# Reshaping a nanobody against FliN

The nanobody in this study covers a surface of helices and loops on FliN, a flagellar motor switch protein from Gammaproteobacteria. Every structure here is modelled, and every verdict on binding is a prediction from those models, not a measurement.

Target sequence: MTQAQETVNEPTNPNANLATDADSEKMELILDIPVSVTVEIGRTKMTIRNLLQLNQGGIVALDRLAGDPLDVLVNGTLVAHGEVVVVNDKFGVRLTDIVSKAERIKRLR

Starting nanobody: QVQLVETGGGLVQPGGSLRLSCTASGFTFSGQINTWYRQAPGKQRELVAVIAADDSSANYTDSVRGRFTISRDNTKNMVYLQMNSLKPEDTAVYYCNVLFSDSWGQGTQVTVSS

Here is the predicted structure of the unmutated complex.
Amino acid sequence: MTQAQETVNEPTNPNANLATDADSEKMELILDIPVSVTVEIGRTKMTIRNLLQLNQGGIVALDRLAGDPLDVLVNGTLVAHGEVVVVNDKFGVRLTDIVSKAERIKRLR
Amino acid sequence: QVQLVETGGGLVQPGGSLRLSCTASGFTFSGQINTWYRQAPGKQRELVAVIAADDSSANYTDSVRGRFTISRDNTKNMVYLQMNSLKPEDTAVYYCNVLFSDSWGQGTQVTVSS
């Protein structure tokens, strides 16, 4: 029985690696494509009426509790959570959890 | 239902140009990583071009690099493939898609022949 070591060469989605070897060449073309990473504190919804009533100094309440982890999105899709940190006088996010490499690839859709 | 429609193919002489167009129903291309594939007779479908979700970067297979350009117009929900300096080996059915989708359109035939 010969099982290839395919699962360690590219994203760790075993089913994707077993599906086709042609997918490995596709992945090489894709890996250098940039994605947008966004960090969200929270969201809210409001009516147009409420939006037009906002003023400087006003407060917009978000849908998260203080201390909740931040959402980390790739191309608008959630892949991780994290905490704000400071690295060399710049903001960063320490990831508290992140979906598997295979799942990150699936969520690029 | 996701449906993809490719247009713009045709018969062209070597060295010629074509622009392929792609539209979709059931979703928008905005925020997606878009692709073009091609399939020559008797061969597997191969990825030829991919564009980042924000249009900042694109990649191409070596055989088309410098000759083909993928682009997107989010206001029209359209994706394009500009093909210049066409060669007989570019003869294939061309398909557009988004990354990792299994839904395919009928494709558009490109034939490069002297």

Numbering is sequential along each chain, not by an antibody scheme. Residues belong to the binder unless marked as target or FliN. Each variant is built on the baseline, the best design so far, and its substitutions carry forward only if it improves on that baseline.

## G31→L/I33→F

In CDR1, G31 grazes target N75 and I33 rests on target L108. How is predicted binding affected by G31→L/I33→F?

Negatively. The variant has no reliable binding position. Added bulk may be responsible, but the pair does not separate the two effects.

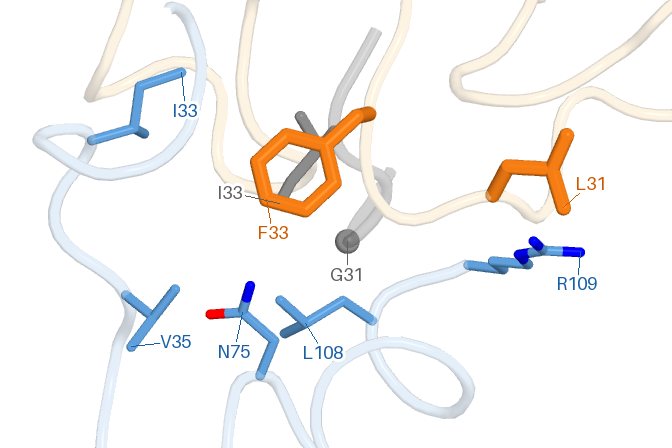
G31→L/I33→F near target I33, N75 and L108, with old side chains gray, new ones orange and target residues blue. Dashes in these pictures mark polar contacts in a single prediction; the text counts only contacts that most of the models share.

## I33→F

Would I33→F alone, at the residue touching target L108, strengthen the modelled grip?

No, it weakens it, and placement is again uncertain. This substitution is harmful by itself, perhaps because a rigid ring fits less well than branched isoleucine.

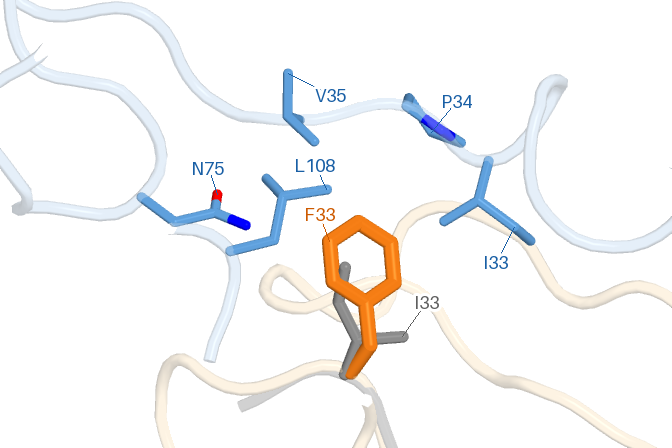
I33→F laid onto the baseline's pose, near target I33, N75 and L108.

## G31→N/L99→K

G31 skims target N75, while L99 in CDR3 lies against target I30. With G31→N/L99→K, would you expect a stronger or weaker binder?

Weaker, by prediction, with no dependable pose. A charge beside a hydrophobic residue is a plausible cause, though the lysine is not tested alone.

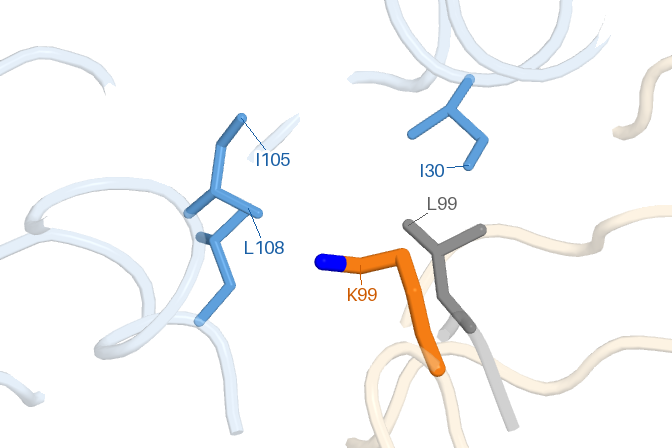
L99→K beside target I30, I105 and L108.

## I33→S/F100→A

Binder I33 meets target L108, and F100 in CDR3 meets target I105. What does I33→S/F100→A do to predicted binding?

It lowers it, leaving the arrangement unresolved. Both substitutions remove nonpolar surface, which probably costs packing against this target helix.

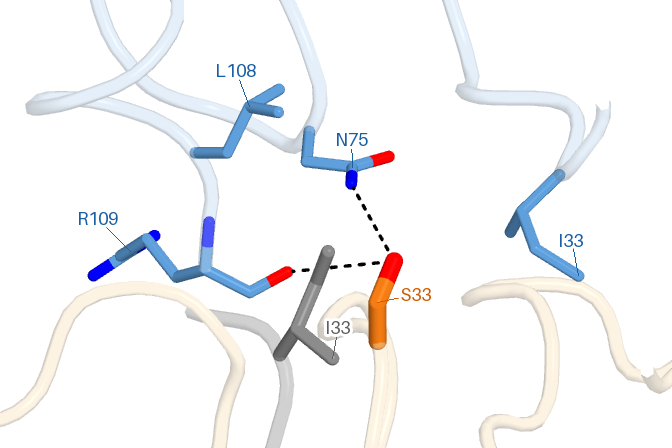
I33→S among target I33, N75, L108 and R109.

## V50→F/S56→R/N59→Y/L99→Y

In CDR2, V50 contacts target I33, S56 brushes target P34, and N59 hydrogen-bonds to the backbone of target L29. L99 contacts target I30. Would V50→F/S56→R/N59→Y/L99→Y tighten the grip?

No, the computed grip weakens, and no trustworthy pose emerges. Four larger side chains may crowd the interface, but none can be singled out.

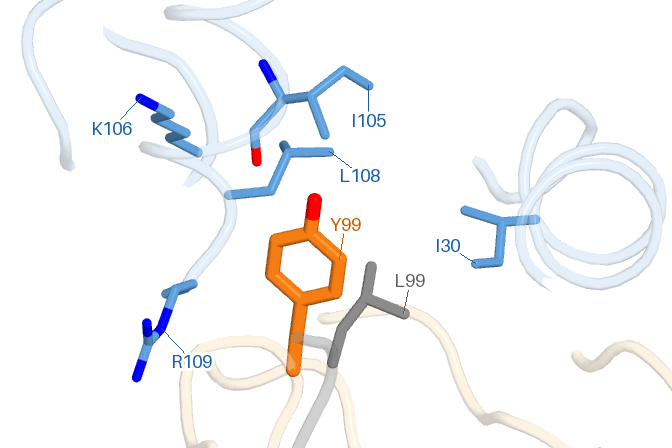
L99→Y laid onto the baseline's pose, near target I30, I105 and L108.

## S57→G

S57 in CDR2 leans on target P34. Does S57→G make a stronger or weaker binder?

Stronger, as predicted by the model, and it becomes the baseline. Glycine only grazes target I33 and P34, so the contacts do not explain the gain.

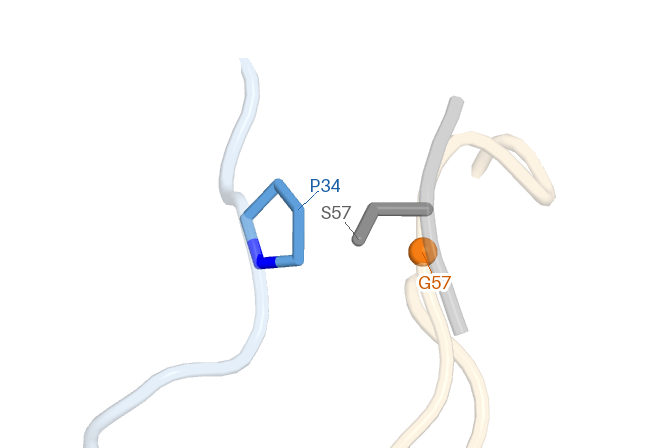
S57→G beside target P34.

## A52→D/G57→T

A52 in CDR2 sits against target P34, and G57 skims target I33 and P34. How does A52→D/G57→T affect modelled binding?

Negatively, and the binder cannot be placed with confidence. Aspartate may be poorly suited to proline's nonpolar ring, although threonine could also contribute.

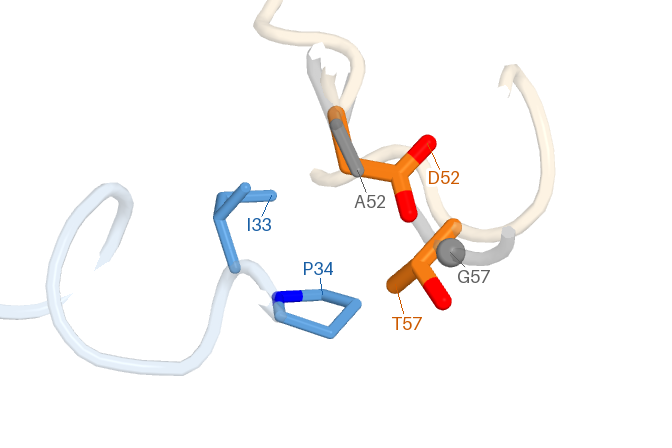
A52→D/G57→T beside target I33 and P34.

## A53→S/G57→I

A53 in CDR2 lightly touches target N75, as G57 does target I33 and P34. Would A53→S/G57→I strengthen the hold?

No, the predicted hold is weaker and its geometry uncertain. Isoleucine, like threonine, branches close to the backbone and may strain this loop, but neither is tested alone.

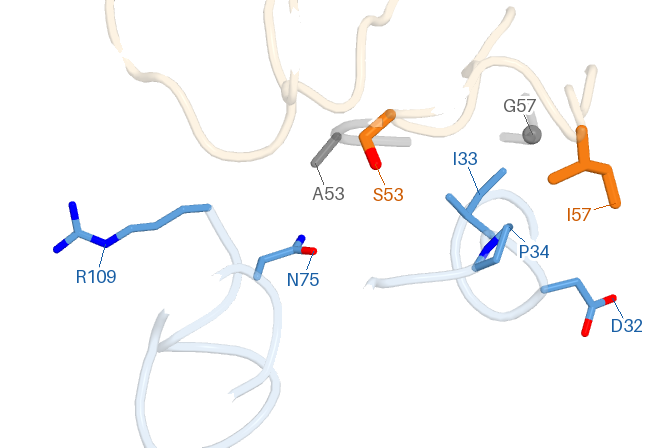
A53→S/G57→I near target D32, I33, P34 and N75.

## G31→N/Q32→K

In this baseline, G31 has no consistent partner, and its CDR1 neighbor Q32 just reaches target R109. Is G31→N/Q32→K expected to bind more strongly or more weakly?

More strongly, in the model, so both substitutions are kept. N31 settles against target N75, while K32 lies along target R109 and hydrogen-bonds to its backbone. Binder I33 also gains contact with target I33. Together, the substitutions appear to anchor CDR1.

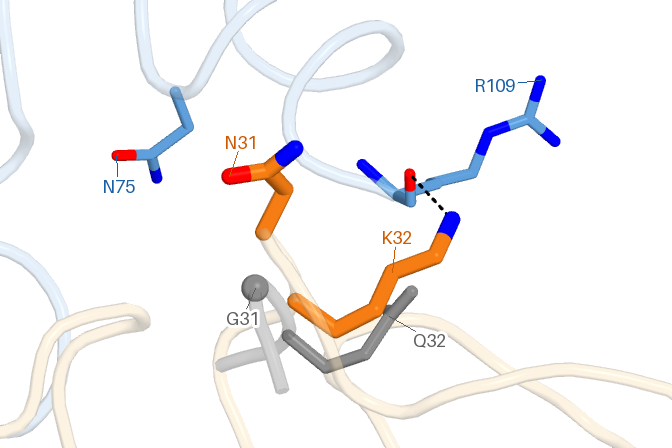
G31→N/Q32→K with target N75 and R109.

## A58→T/L99→F

A58 in CDR2 brushes target I33, and L99 rests on target I30. How does predicted binding respond to A58→T/L99→F?

It declines. T58 remains marginal, F99 reaches target I30 and I105, and V50 gains target I30. However, N31 loses its packing on target N75, and K32 loses its packing and hydrogen bond with target R109. The CDR1 losses may outweigh the gains, and either substitution could cause them.

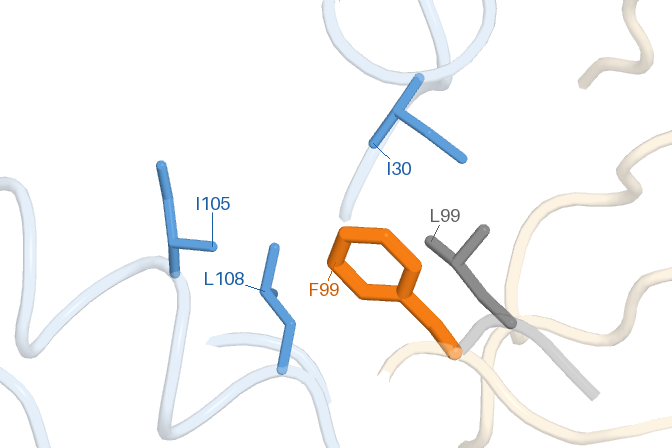
L99→F beside target I30, I105 and L108.

## I51→W

I51 in CDR2 has only glancing contact with target I33. Would I51→W improve the grip?

No, the predicted grip is far weaker, with no credible pose. This position usually faces a nanobody's core, so tryptophan may distort the support for CDR2.

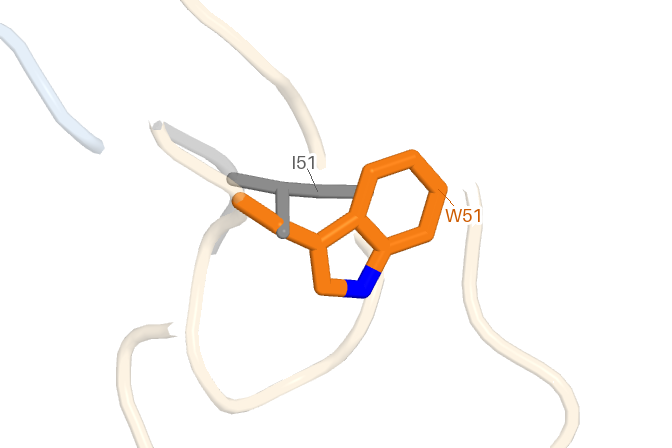
I51→W, with no target residue close enough to be drawn.

## N31→D/A53→D

N31 presses against target N75, which A53 only grazes. Would you call N31→D/A53→D a stronger or weaker binder?

Weaker, as computed. D53 hydrogen-bonds to target S36, V50 gains target I30, and S56 gains target P34. But D31 scarcely reaches target N75, K32 loses packing on target R109, and framework L47 loses target I30. The new contacts apparently fail to repay these losses.

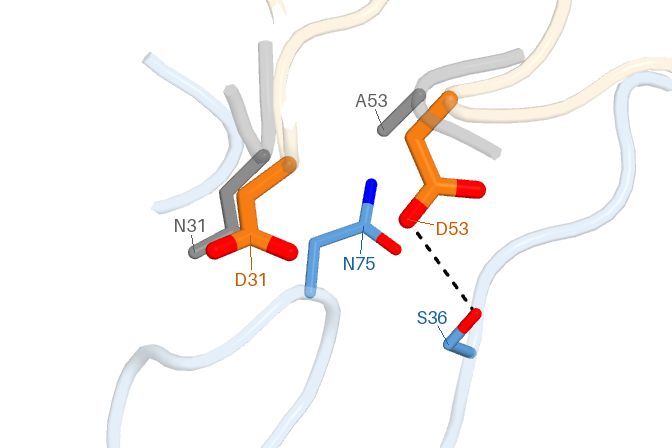
N31→D/A53→D with target S36 and N75.

## N34→M/D55→G/L99→F/F100→E

N34 in CDR1 and D55 in CDR2 lack lasting target contacts. L99 touches target I30, and F100 now touches target M27, I105 and R109. How is predicted binding affected by N34→M/D55→G/L99→F/F100→E?

Positively, and all four enter the baseline. F99 spans target K26, I30, I105 and L108. E100 forms a salt bridge with target K26 while still contacting target I105 and R109. V50 gains target L29, L47 loses target I30, and M34 and G55 remain without steady partners. Broader packing and charge pairing are likely contributors, though this variant isolates neither.

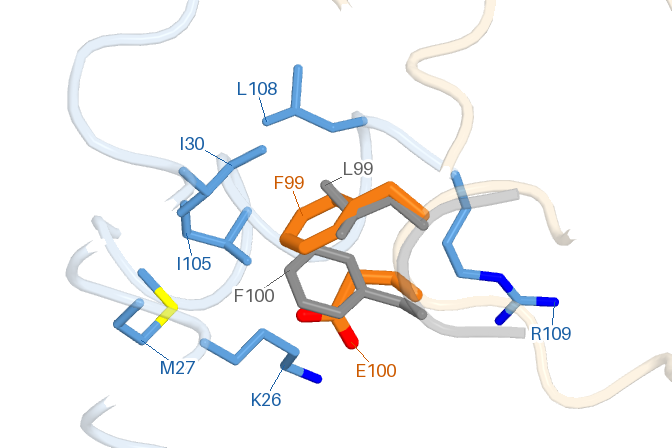
L99→F/F100→E among target K26, I30, I105, L108 and R109.

## A53→Y/N59→H

A53 skims target N75, while N59 lies against target L29 and bonds to its backbone. Would A53→Y/N59→H strengthen the modelled grip?

No, it weakens it. Y53 contacts target V35 and S36, H59 contacts target L29, D32 and I33, and N31 gains a hydrogen bond to the backbone of target N75. The bond to target L29 disappears, however, and may matter more than these additions.

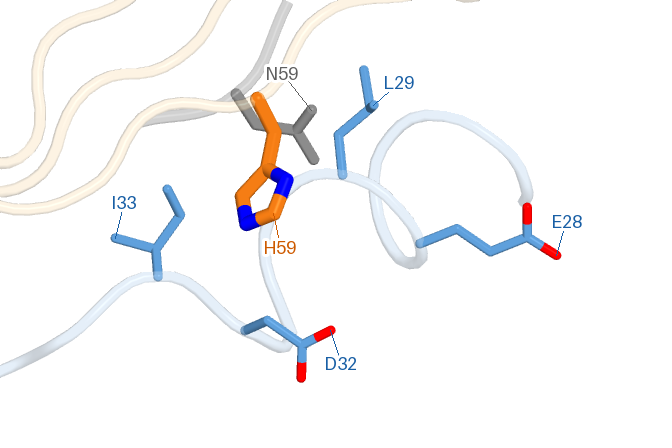
N59→H near target E28, L29, D32 and I33.

## G57→L/E100→W

G57 brushes target I33 and P34. E100 pairs with target K26 and touches target I105 and R109. Does G57→L/E100→W give a stronger or weaker binder?

Much weaker, by prediction. L57 rests on target I33 and P34. W100 contacts target D23, K26 and R109, and its backbone hydrogen-bonds to that arginine. The missing salt bridge is a likely cause, though leucine may share the blame.

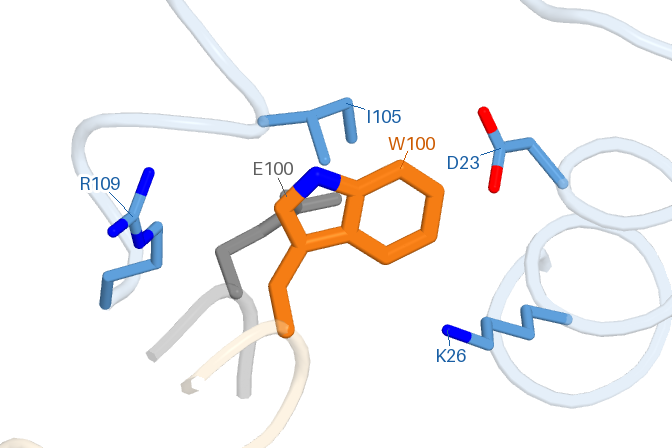
E100→W among target D23, K26, I105 and R109.

## G57→R/S101→E

G57 grazes target I33 and P34, and S101 in CDR3 has no regular partner. What does G57→R/S101→E do to computed binding?

It improves it, making this the baseline. R57 lies against target P34, while E101 just reaches target R109. Arginine's long stem may cover the proline, and glutamate may add attraction to the target's positive charge, but their shares are unclear.

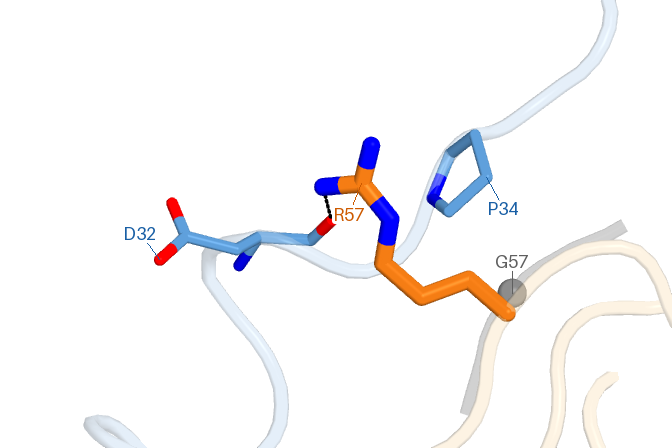
G57→R beside target D32 and P34.

## N31→Y/A53→Q

N31 sits against target N75, with A53 at its edge. Would N31→Y/A53→Q tighten the hold?

No, the predicted hold loosens. Y31 contacts target N75 and G76, and Q53 both touches and hydrogen-bonds to target N75. These contacts offer no explanation for the loss.

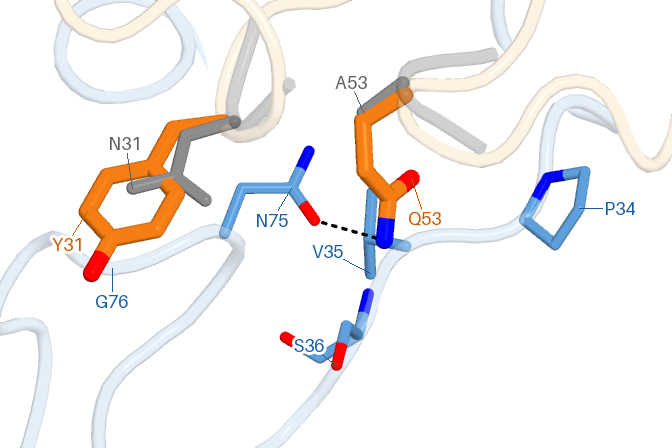
N31→Y/A53→Q near target S36, N75 and G76.

## E100→F

E100 makes the salt bridge with target K26 and lies against target I105 and R109. With E100→F, is the binder stronger or weaker?

Far weaker, in the model. F100 touches all three residues and adds a backbone hydrogen bond to target R109, and R57 gains target D32. Yet the salt bridge is gone, and F99 loses target I105 and L108. This single substitution isolates glutamate's value, which probably combines charge pairing with support for F99's position.

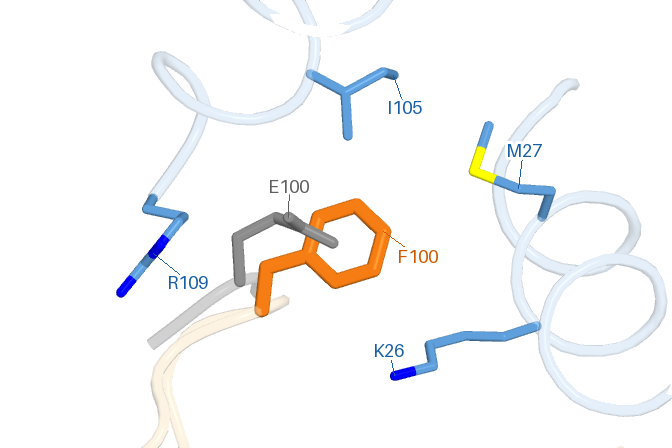
E100→F among target K26, M27, I105 and R109.

## R57→S

R57 rests on target P34. How is predicted binding affected by R57→S?

Negatively, although serine also contacts target P34. Serine thus trails both glycine and arginine, in different backgrounds, so size alone cannot account for this position's preferences.

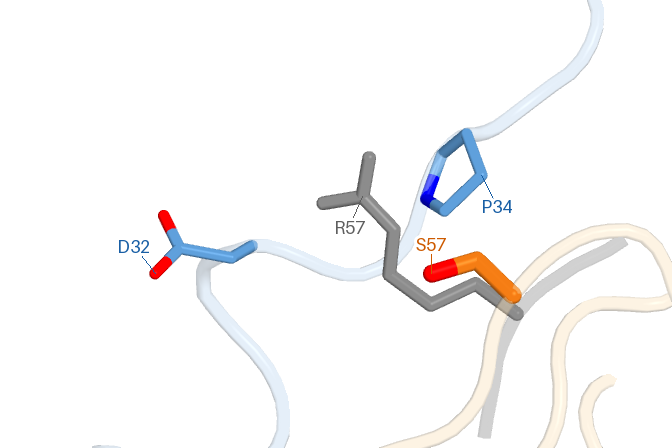
R57→S beside target D32 and P34.

## What FliN wants from a binder

The best design is the baseline reached with G57→R/S101→E. Relative to the start, it carries G31→N/Q32→K/N34→M/D55→G/S57→R/L99→F/F100→E/S101→E. It is predicted to bind far better than the starting nanobody, with moderate confidence in the modelled interface.

Final nanobody: QVQLVETGGGLVQPGGSLRLSCTASGFTFSNKIMTWYRQAPGKQRELVAVIAADGSRANYTDSVRGRFTISRDNTKNMVYLQMNSLKPEDTAVYYCNVFEEDSWGQGTQVTVSS

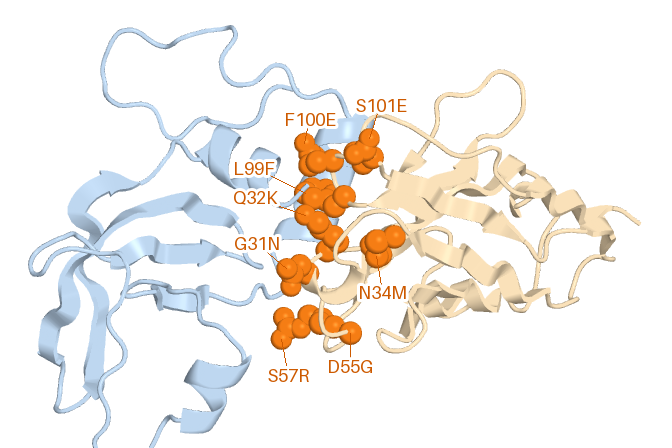
The final complex, with the target pale blue, the binder pale orange and side chains that differ from the start as orange spheres.

The predictions favor a hydrophobic center. Binder I33, L47, V50 and F99 together cover target L29, I30, I33, I105 and L108, while A52 and R57 meet target P34. Phenylalanine at 99 appears in both a losing and a winning variant, so its value may depend on the residues around it.

Around that center, they favor specific polar partners. The clearest is glutamate at 100, opposite target K26. Asparagine at 31 against target N75, lysine at 32 bonding to the backbone of target R109, and asparagine at 59 bonding to the backbone of target L29 are supported only by combined substitutions.

They disfavor phenylalanine at 33 or 100, tryptophan at 51 and serine at 57. With less certainty, they also argue against aspartate at 52, lysine at 99 and replacements for A53. Extra contacts alone are a poor guide, since several variants touch more of FliN yet are predicted to bind worse, often while giving up an existing hydrogen bond or the salt bridge.